Side-chain replacements in a minibinder against a Filimonas response regulator

The target is a response regulator receiver domain-containing protein from Filimonas.

Target sequence: MSKKQMACIIDDDQVYVFGVKKLIQFYDFCSDVLTFKNGEEALDYLDPRKACSDLLPEVIMVDINMPVMDGWEFLDNFVKMTPTLSRKITVYVVSSSLRQDDMEKAKNYSEVTDYIVKPVNFENLKQILSA

Starting binder, 89 residues: QDEVEEAMRELDSSFERIRRKAEENPEVAKDVLKKVFDAFMSVASRFSRARRRGPGKEPSSSTRREEIRVLREMKNELRKARRKIEKQQ

Here is the predicted structure of the unmutated complex.
């Protein structure tokens, strides 16, 4: 299994994001980590770079509940972009929600590999970033 | 905000100290720290569930106080983990 070069975290919880980034750094799960506080910031980064594979993350971990643009709104816009992306981006929805409606909704996005209930632990990150 | 940033810097220093210890005994440190990280993420996610999504809202002062508490709790847990690694050497 090869290490990912770049991962992306879309989550407005700065303390949670800090923890995830430290875990990734400490265990060297990937070379670089992009972070965005909402879906709009993430799309503003991704859209102009969709043809530049070296600037795109290999993995996105996106939270549902965020201000400005939530995770579902992000996904709705992201899937419009996927036919033109210069690299495959694996997406995980990461949420505190245990609602079956949310888990079912995530299944409607073929781009979403899995729905992970927070907290993301060491084994989750190892599997996500080392697979 | 200044207090959260300071707490994060202090925690970052704690991560650096324990990383140096982990280099001396990587198998023990890896297992111990996996548990500490998982506990930290669990605590952080519990307070994240209490947050309400709001257009353009800044974190409340109660949210900032909670963030500082969680960061300081993690700093204490890292100190305990470092001492545990030291005792097993």
């Amino acid at each position: 299994m090869s290490k990912k070069q770049m991962a992306c975290i879309i989550d407005d919880d700065q303390v949670y994001v800090f923890g995830v980034k430290k875990l990734i750094q400490f265990y060297d799960f990937c070379s670089d980590v992009l972070t965005f506080k909402n879906g709009e910031e993430a799309l503003d980064y991704l859209d102009p770079r969709k043809a530049c594979s070296d600037l795109l993350p290999e993995v996105i971990m996106v939270d549902i509940n965020m201000p400005v643009m939530d995770g579902w709104e992000f996904l709705d816009n992201f899937v419009k972009m996927t036919p033109t992306l210069s690299r495959k981006i694996t997406v995980y929805v990461v949420s505190s929600s245990l609602r079956q409606d949310d888990m079912e909704k995530a299944k409607n996005y073929s781009e979403v590999t899995d729905y992970i209930v927070k907290p993301v632990n060491f084994e989750n990150l190892k599997q996500i970033l080392s697979a | 905000q200044d207090e959260v940033e300071e707490a994060m810097r202090e925690l970052d220093s704690s991560f650096e100290r324990i990383r140096r210890k982990a280099e001396e005994n990587p198998e023990v440190a890896k297992d111990v720290l996996k548990k500490v990280f998982d506990a930290f993420m669990s605590v952080a996610s519990r307070f994240s569930r209490a947050r309400r999504r709001g257009p353009g809202k800044e974190p409340s002062s109660s949210t900032r106080r909670e963030e500082i508490r969680v960061l300081r709790e993690m700093k204490n847990e890292l100190r305990k983990a470092r001492r545990k690694i030291e005792k097993q050497q």

All structures and outcomes below are computed predictions, with no laboratory measurement behind them.

Round 1. M8F/M41D alters the starting binder, the first parent, in which M8 rests on target F18 and M41 lies against target Y16, G19 and V20. Compared with the parent, the pair is predicted to reduce affinity. The variant cannot be placed reliably on the target. Burying a carboxylate against a largely nonpolar surface is a likely cost, although M8F may contribute.

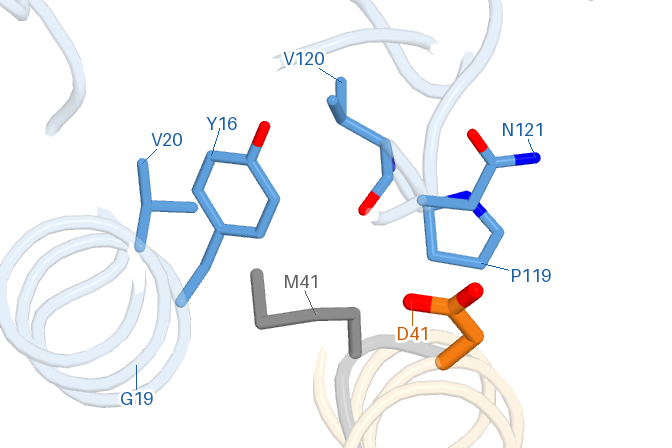
M41D near target Y16, G19 and V20, with the old side chain gray, the new one orange and target residues blue. Throughout, dashed lines are the polar contacts of just the one model drawn; a bond that most other predictions lack is treated as absent in the text.

Round 2. I18Y/R19M changes two residues of binder helix 1: I18 grazes target F26, and R19 packs against it. Modelled binding is essentially unchanged. Y18 finds no steady partner, while M19 touches target Q25 and F26. Methionine can plausibly stand in for the aliphatic stem of arginine. The parent is retained.

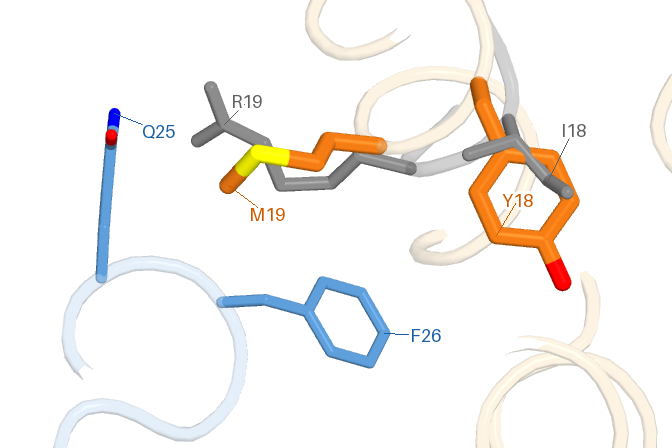
R19M and I18Y near target Q25 and F26.

Round 3. In D38T/S42M/R51H, binder D38 starts out hydrogen-bonded to the backbone of target F122, S42 brushes target P119, and R51 forms a salt bridge with target D13. Set against the parent, the variant is a roughly equivalent binder in the prediction, and is not kept. T38 and H51 make no lasting contact, and M42 still only brushes P119. The lost polar interactions seem dispensable here, perhaps because water competes for the same groups.

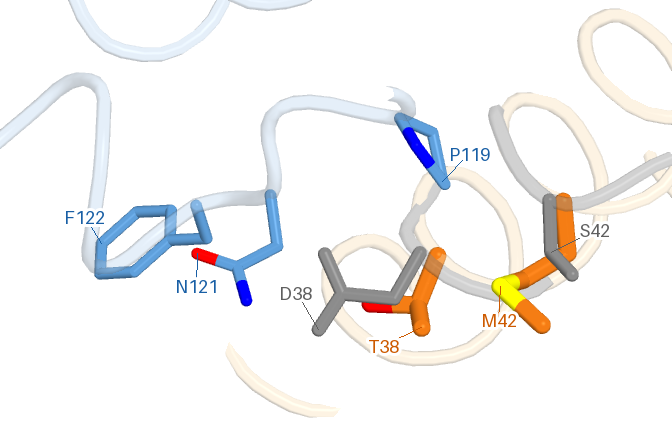
D38T and S42M near target P119, N121 and F122.

Round 4. A22Y/M41S/R53N replaces binder A22, which touches target F26, M41 on the target's Y16/G19/V20 patch, and R53, a loop residue without a steady partner. The variant is expected to engage the target less strongly than the parent does. No dependable pose emerges. Serine could leave the patch uncovered, and tyrosine could crowd F26, but the effects cannot be separated.

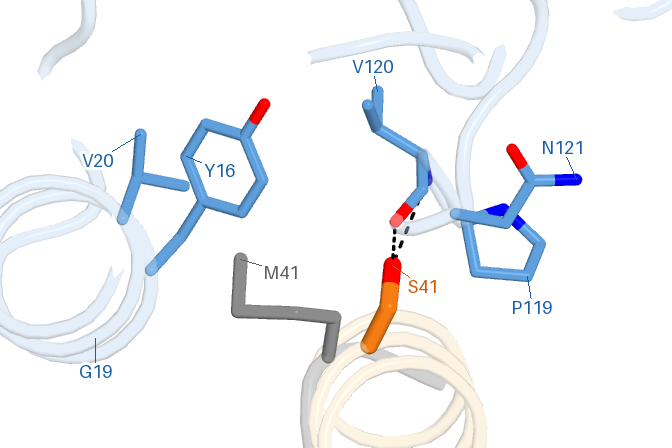
M41S near target Y16, G19 and V20.

Round 5. R19G/K34E/R53S removes the binder arginine lying on target F26 and the unengaged loop arginine. It also reverses the charge of K34, which packs on target F122, pairs with E123 and makes a backbone hydrogen bond with Y27. The replacements are predicted to preserve affinity, and the parent stands. G19 of the binder scarcely reaches F26, while E34 keeps the packing and hydrogen bond without the salt bridge. That charge pair therefore appears to contribute little.

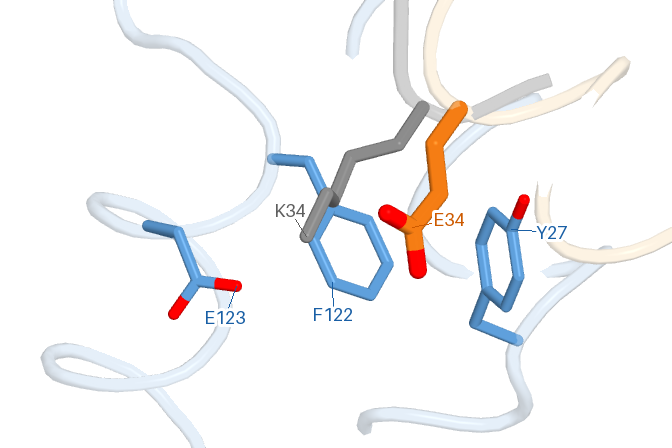
K34E near target Y27, F122 and E123.

Round 6. L11F/R19E/R53Y changes binder L11, on target F18, together with R19, on target F26, and the free loop residue R53. The combination greatly helps computed binding and becomes the parent. F11 and E19 keep their predecessors' partners. Y53 hydrogen-bonds to the backbone of target N65 and packs on N65, M66 and P67. Elsewhere, binder Q1 bonds to target Q14 and binder F15 reaches F26. Aromatic packing at F18 and the new loop contact are both plausible sources of the gain, but no replacement is isolated.

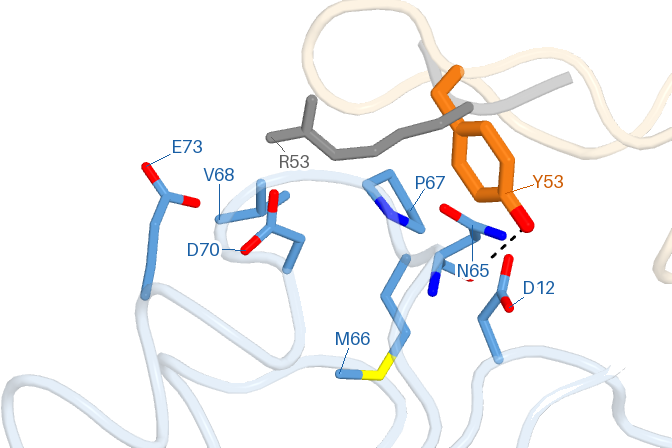
R53Y near target N65, M66 and P67.

Round 7. M8F/F11L/M41Q alters binder M8, which now touches target Q14, V15 and F18, reverts the phenylalanine on target F18, and replaces the methionine on target Y16, G19 and V20. Against the new parent, this variant is a much weaker predicted binder. F8 and L11 keep the same partners, but Q41 touches Y16 and V120, leaving G19 and V20. A polar residue at 41 again accompanies a loss, though the smaller side chain at 11 or the ring at 8 may share responsibility.

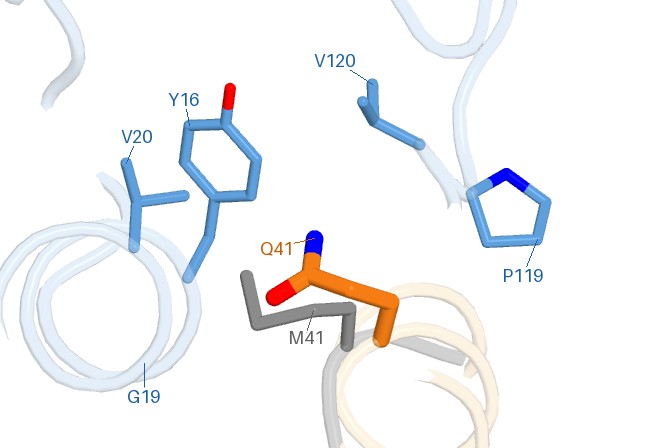
M41Q near target Y16, G19, V20 and V120.

Round 8. S42Q/R51Y/Y53R involves binder S42, at the edge of target P119, R51, which touches target D13 and pairs with target D12, and Y53, on target N65 to P67. In the model, the variant engages the target about as strongly as the parent, which is retained. Q42 packs on P119, Y51 rests on D13, and R53 has no stable contact. Either the Y53 contacts matter little or the other replacements compensate, so the gain in round 6 cannot simply be assigned to Y53.

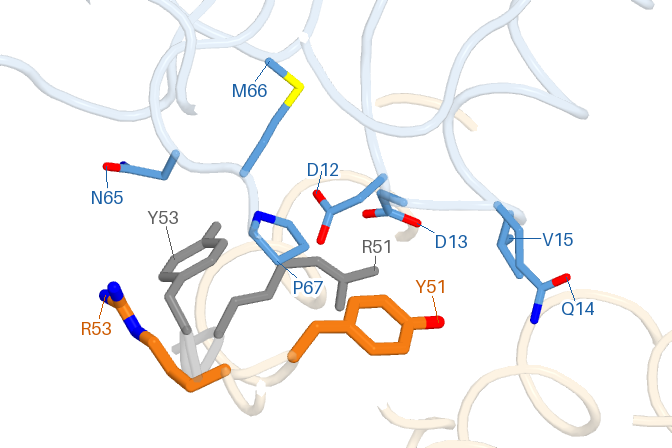
R51Y and Y53R near target D12, D13, N65, M66 and P67.

Round 9. M41Y/S42L replaces neighbors in binder helix 2, M41 on target Y16, G19 and V20, and S42 beside target P119. The pair is predicted to reduce affinity sharply. Y41 hydrogen-bonds to the backbone of G19 and reaches target L23 and L125, while L42 hardly touches P119. However, binder positions 41, 44 and 45 all lose target Y16. The rigid ring probably fits poorly and displaces the helix, at a cost its new contacts do not repay.

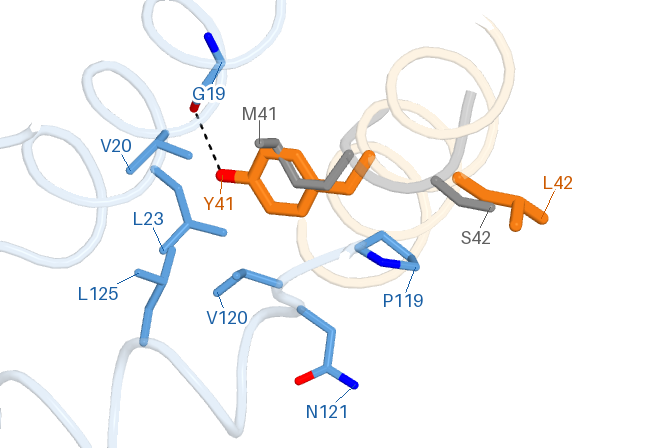
M41Y and S42L near target G19, V20, L23, P119 and L125.

Round 10. A29E/F37M/Y53L changes binder A29, which skims target F26, F37, which lies against target K22, L23 and Y27, and Y53, on the target's N65 to P67 stretch. Together they badly hurt predicted binding. The model gives no trustworthy arrangement of the complex. Since Y53 could be replaced in round 8, losing the broad F37 ring or placing a charge beside F26 is the likelier cause.

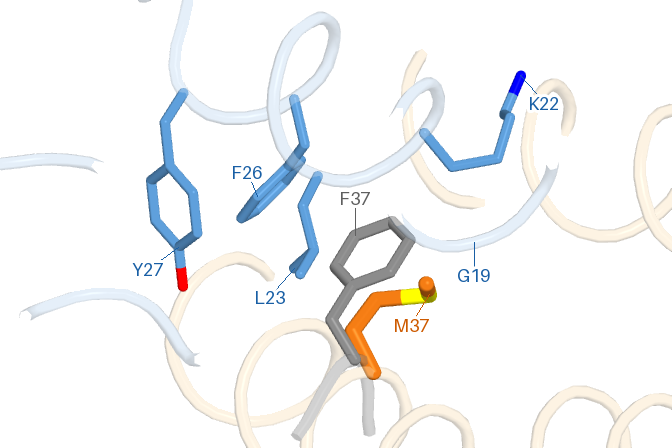
F37M near target K22, L23, F26 and Y27.

Round 11. F15Y/A44K modifies binder F15, on target F26, and A44, on target Y16. Relative to the parent, the variant is computed to be a far weaker binder. Y15 touches target K22 and F26, and K44 forms a salt bridge with target D13 while packing on V15 and Y16. Binder E19 loses F26. A long, charged side chain may not fit where alanine lets the helix approach closely, although the added hydroxyl at 15 could also contribute.

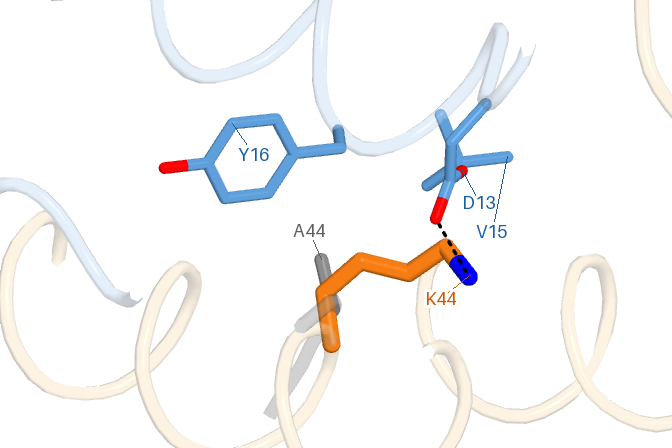
A44K near target D13, V15 and Y16.

Round 12. A22I/D38T/Y53R replaces binder A22, on target F26, D38, which touches target N121 and bonds to the F122 backbone, and Y53, on target N65 to P67. The variant is expected to engage the target much less strongly than the parent. I22 stays on F26, but T38 and R53 lack steady partners, and binder K30 and K34 lose their backbone hydrogen bonds with target Y27. D38T and Y53R each appeared earlier in neutral combinations, so suspicion falls on the bulkier isoleucine, although their combined loss may matter.

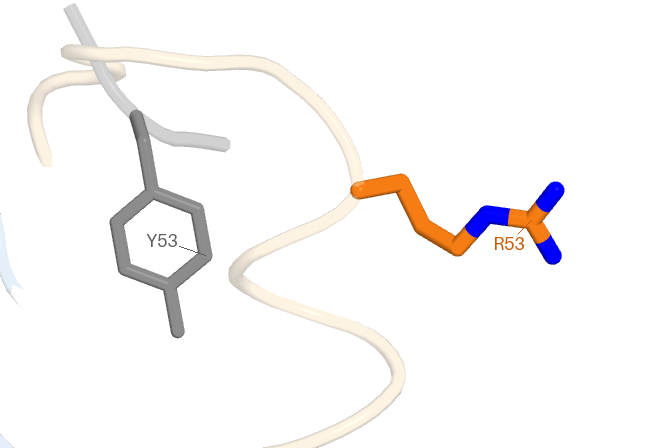
Y53R, with the parent laid onto the new pose and no target residue close enough to be drawn.

Round 13. M41L/P55R exchanges the binder methionine on target Y16, G19 and V20 and a loop proline that has no regular contact. The pair is predicted to enhance affinity greatly, and is carried forward as the parent. L41 covers the same residues, and R55 remains unengaged, so the contacts alone do not explain the gain. Leucine is nonpolar, less flexible than methionine and smaller than tyrosine, and may fit the patch more snugly. An effect of P55R on the loop is also possible.

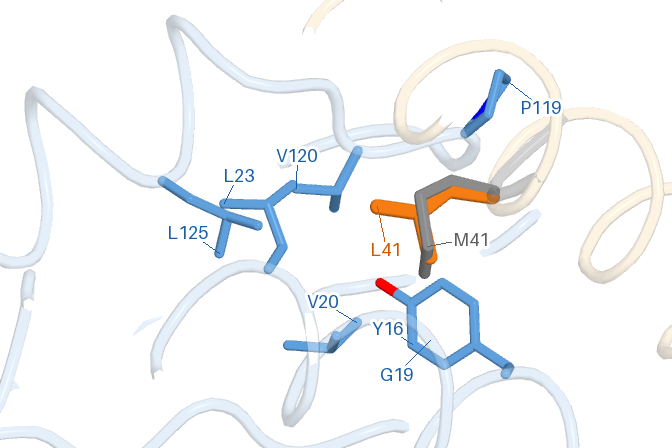
M41L near target Y16, G19, V20 and L23.

Round 14. D38N/A44L alters binder D38, which contacts target N121 and the F122 backbone, and A44, now against target V15 and Y16. Modelled binding suffers greatly. N38 keeps the hydrogen bond but not the N121 contact, and L44 keeps both partners. Binder F40 loses target V15, S42 loses P119, and E67 loses its bond to Q14. Since round 3 tolerated the loss of D38, crowding at 44 is the more likely explanation, in line with round 11.

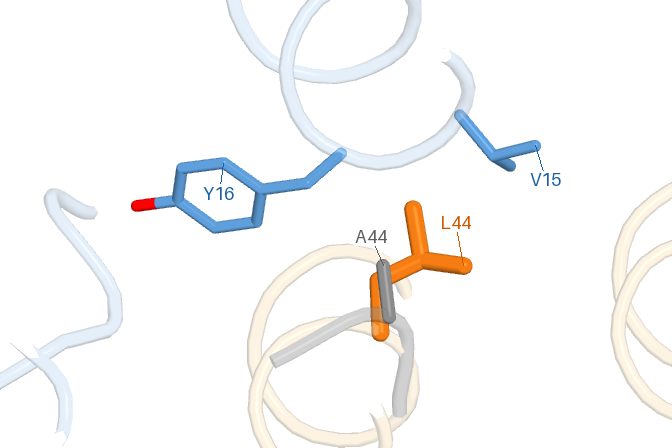
A44L near target V15 and Y16.

Round 15. R51Y/R52K replaces binder R51, now only marginally in touch with target D12 and D13, and R52, which forms a salt bridge with target D12. Set against the parent, the variant is predicted to be a comparable binder, and is not adopted. Y51 grazes D12. K52 pairs with target D11, D12 and D63 and bonds to the N65 backbone, but also approaches target K118. Repulsion from that lysine and the cost of shedding water may offset the added attractions.

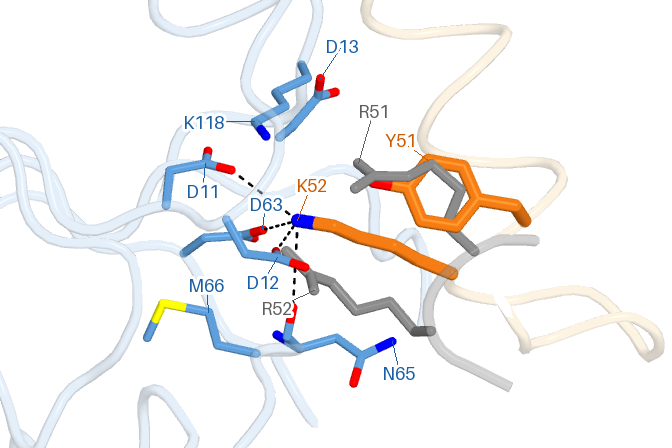
R52K and R51Y near target D11, D12, D63, N65 and K118.

Round 16. R49K/E67D shortens binder R49, on target S96, and E67 in helix 3, which bonds to target Q14, touches V15 and lies near the like-charged D13. The variant engages the target about as strongly as the parent in the prediction, and the parent is kept. K49 only skims S96, while D67 retains the hydrogen bond, the V15 contact and the proximity to D13. Both charges are conserved, which probably explains the tolerance.

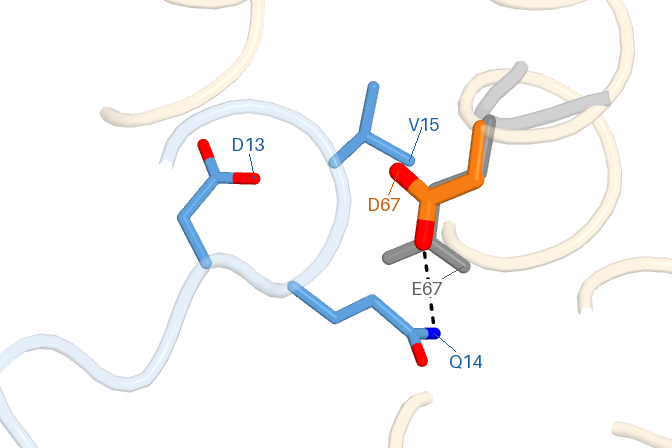
E67D near target D13, Q14 and V15.

The best design overall comes from round 13 and carries L11F/R19E/M41L/R53Y/P55R. It has a confidently modelled interface and is predicted to bind far better than the starting design.

Final binder: QDEVEEAMREFDSSFERIERKAEENPEVAKDVLKKVFDAFLSVASRFSRARRYGRGKEPSSSTRREEIRVLREMKNELRKARRKIEKQQ

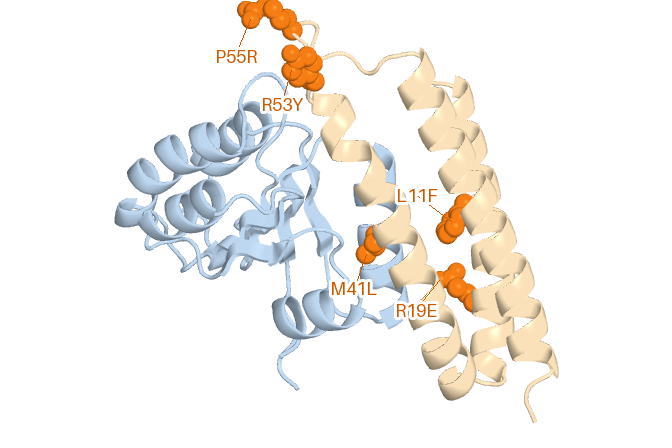
The final complex, with the target pale blue, the binder pale orange and side chains that differ from the start as orange spheres.

The predictions favor close nonpolar packing along the target helix running from Q14 to Y27. Binder position 41 suits a medium aliphatic side chain, best leucine among those tried, on target Y16, G19 and V20. Binder F37 and F40 cover the adjoining surface, M8, F11 and L71 gather around target F18, and F15, A22 and L33 meet target F26. Alanine is favored at binder positions 22 and 44, where the chains appear to approach closely.

The polar margins look more permissive. Binder positions 19, 34, 42, 49, 51, 52 and 67 accept the alternatives seen in neutral rounds, and extra salt bridges bring no evident predicted benefit. Although these inferences all rest on combined replacements, the predictions argue against polar or aromatic residues at 41, larger side chains at 22 or 44, and giving up the ring at 37.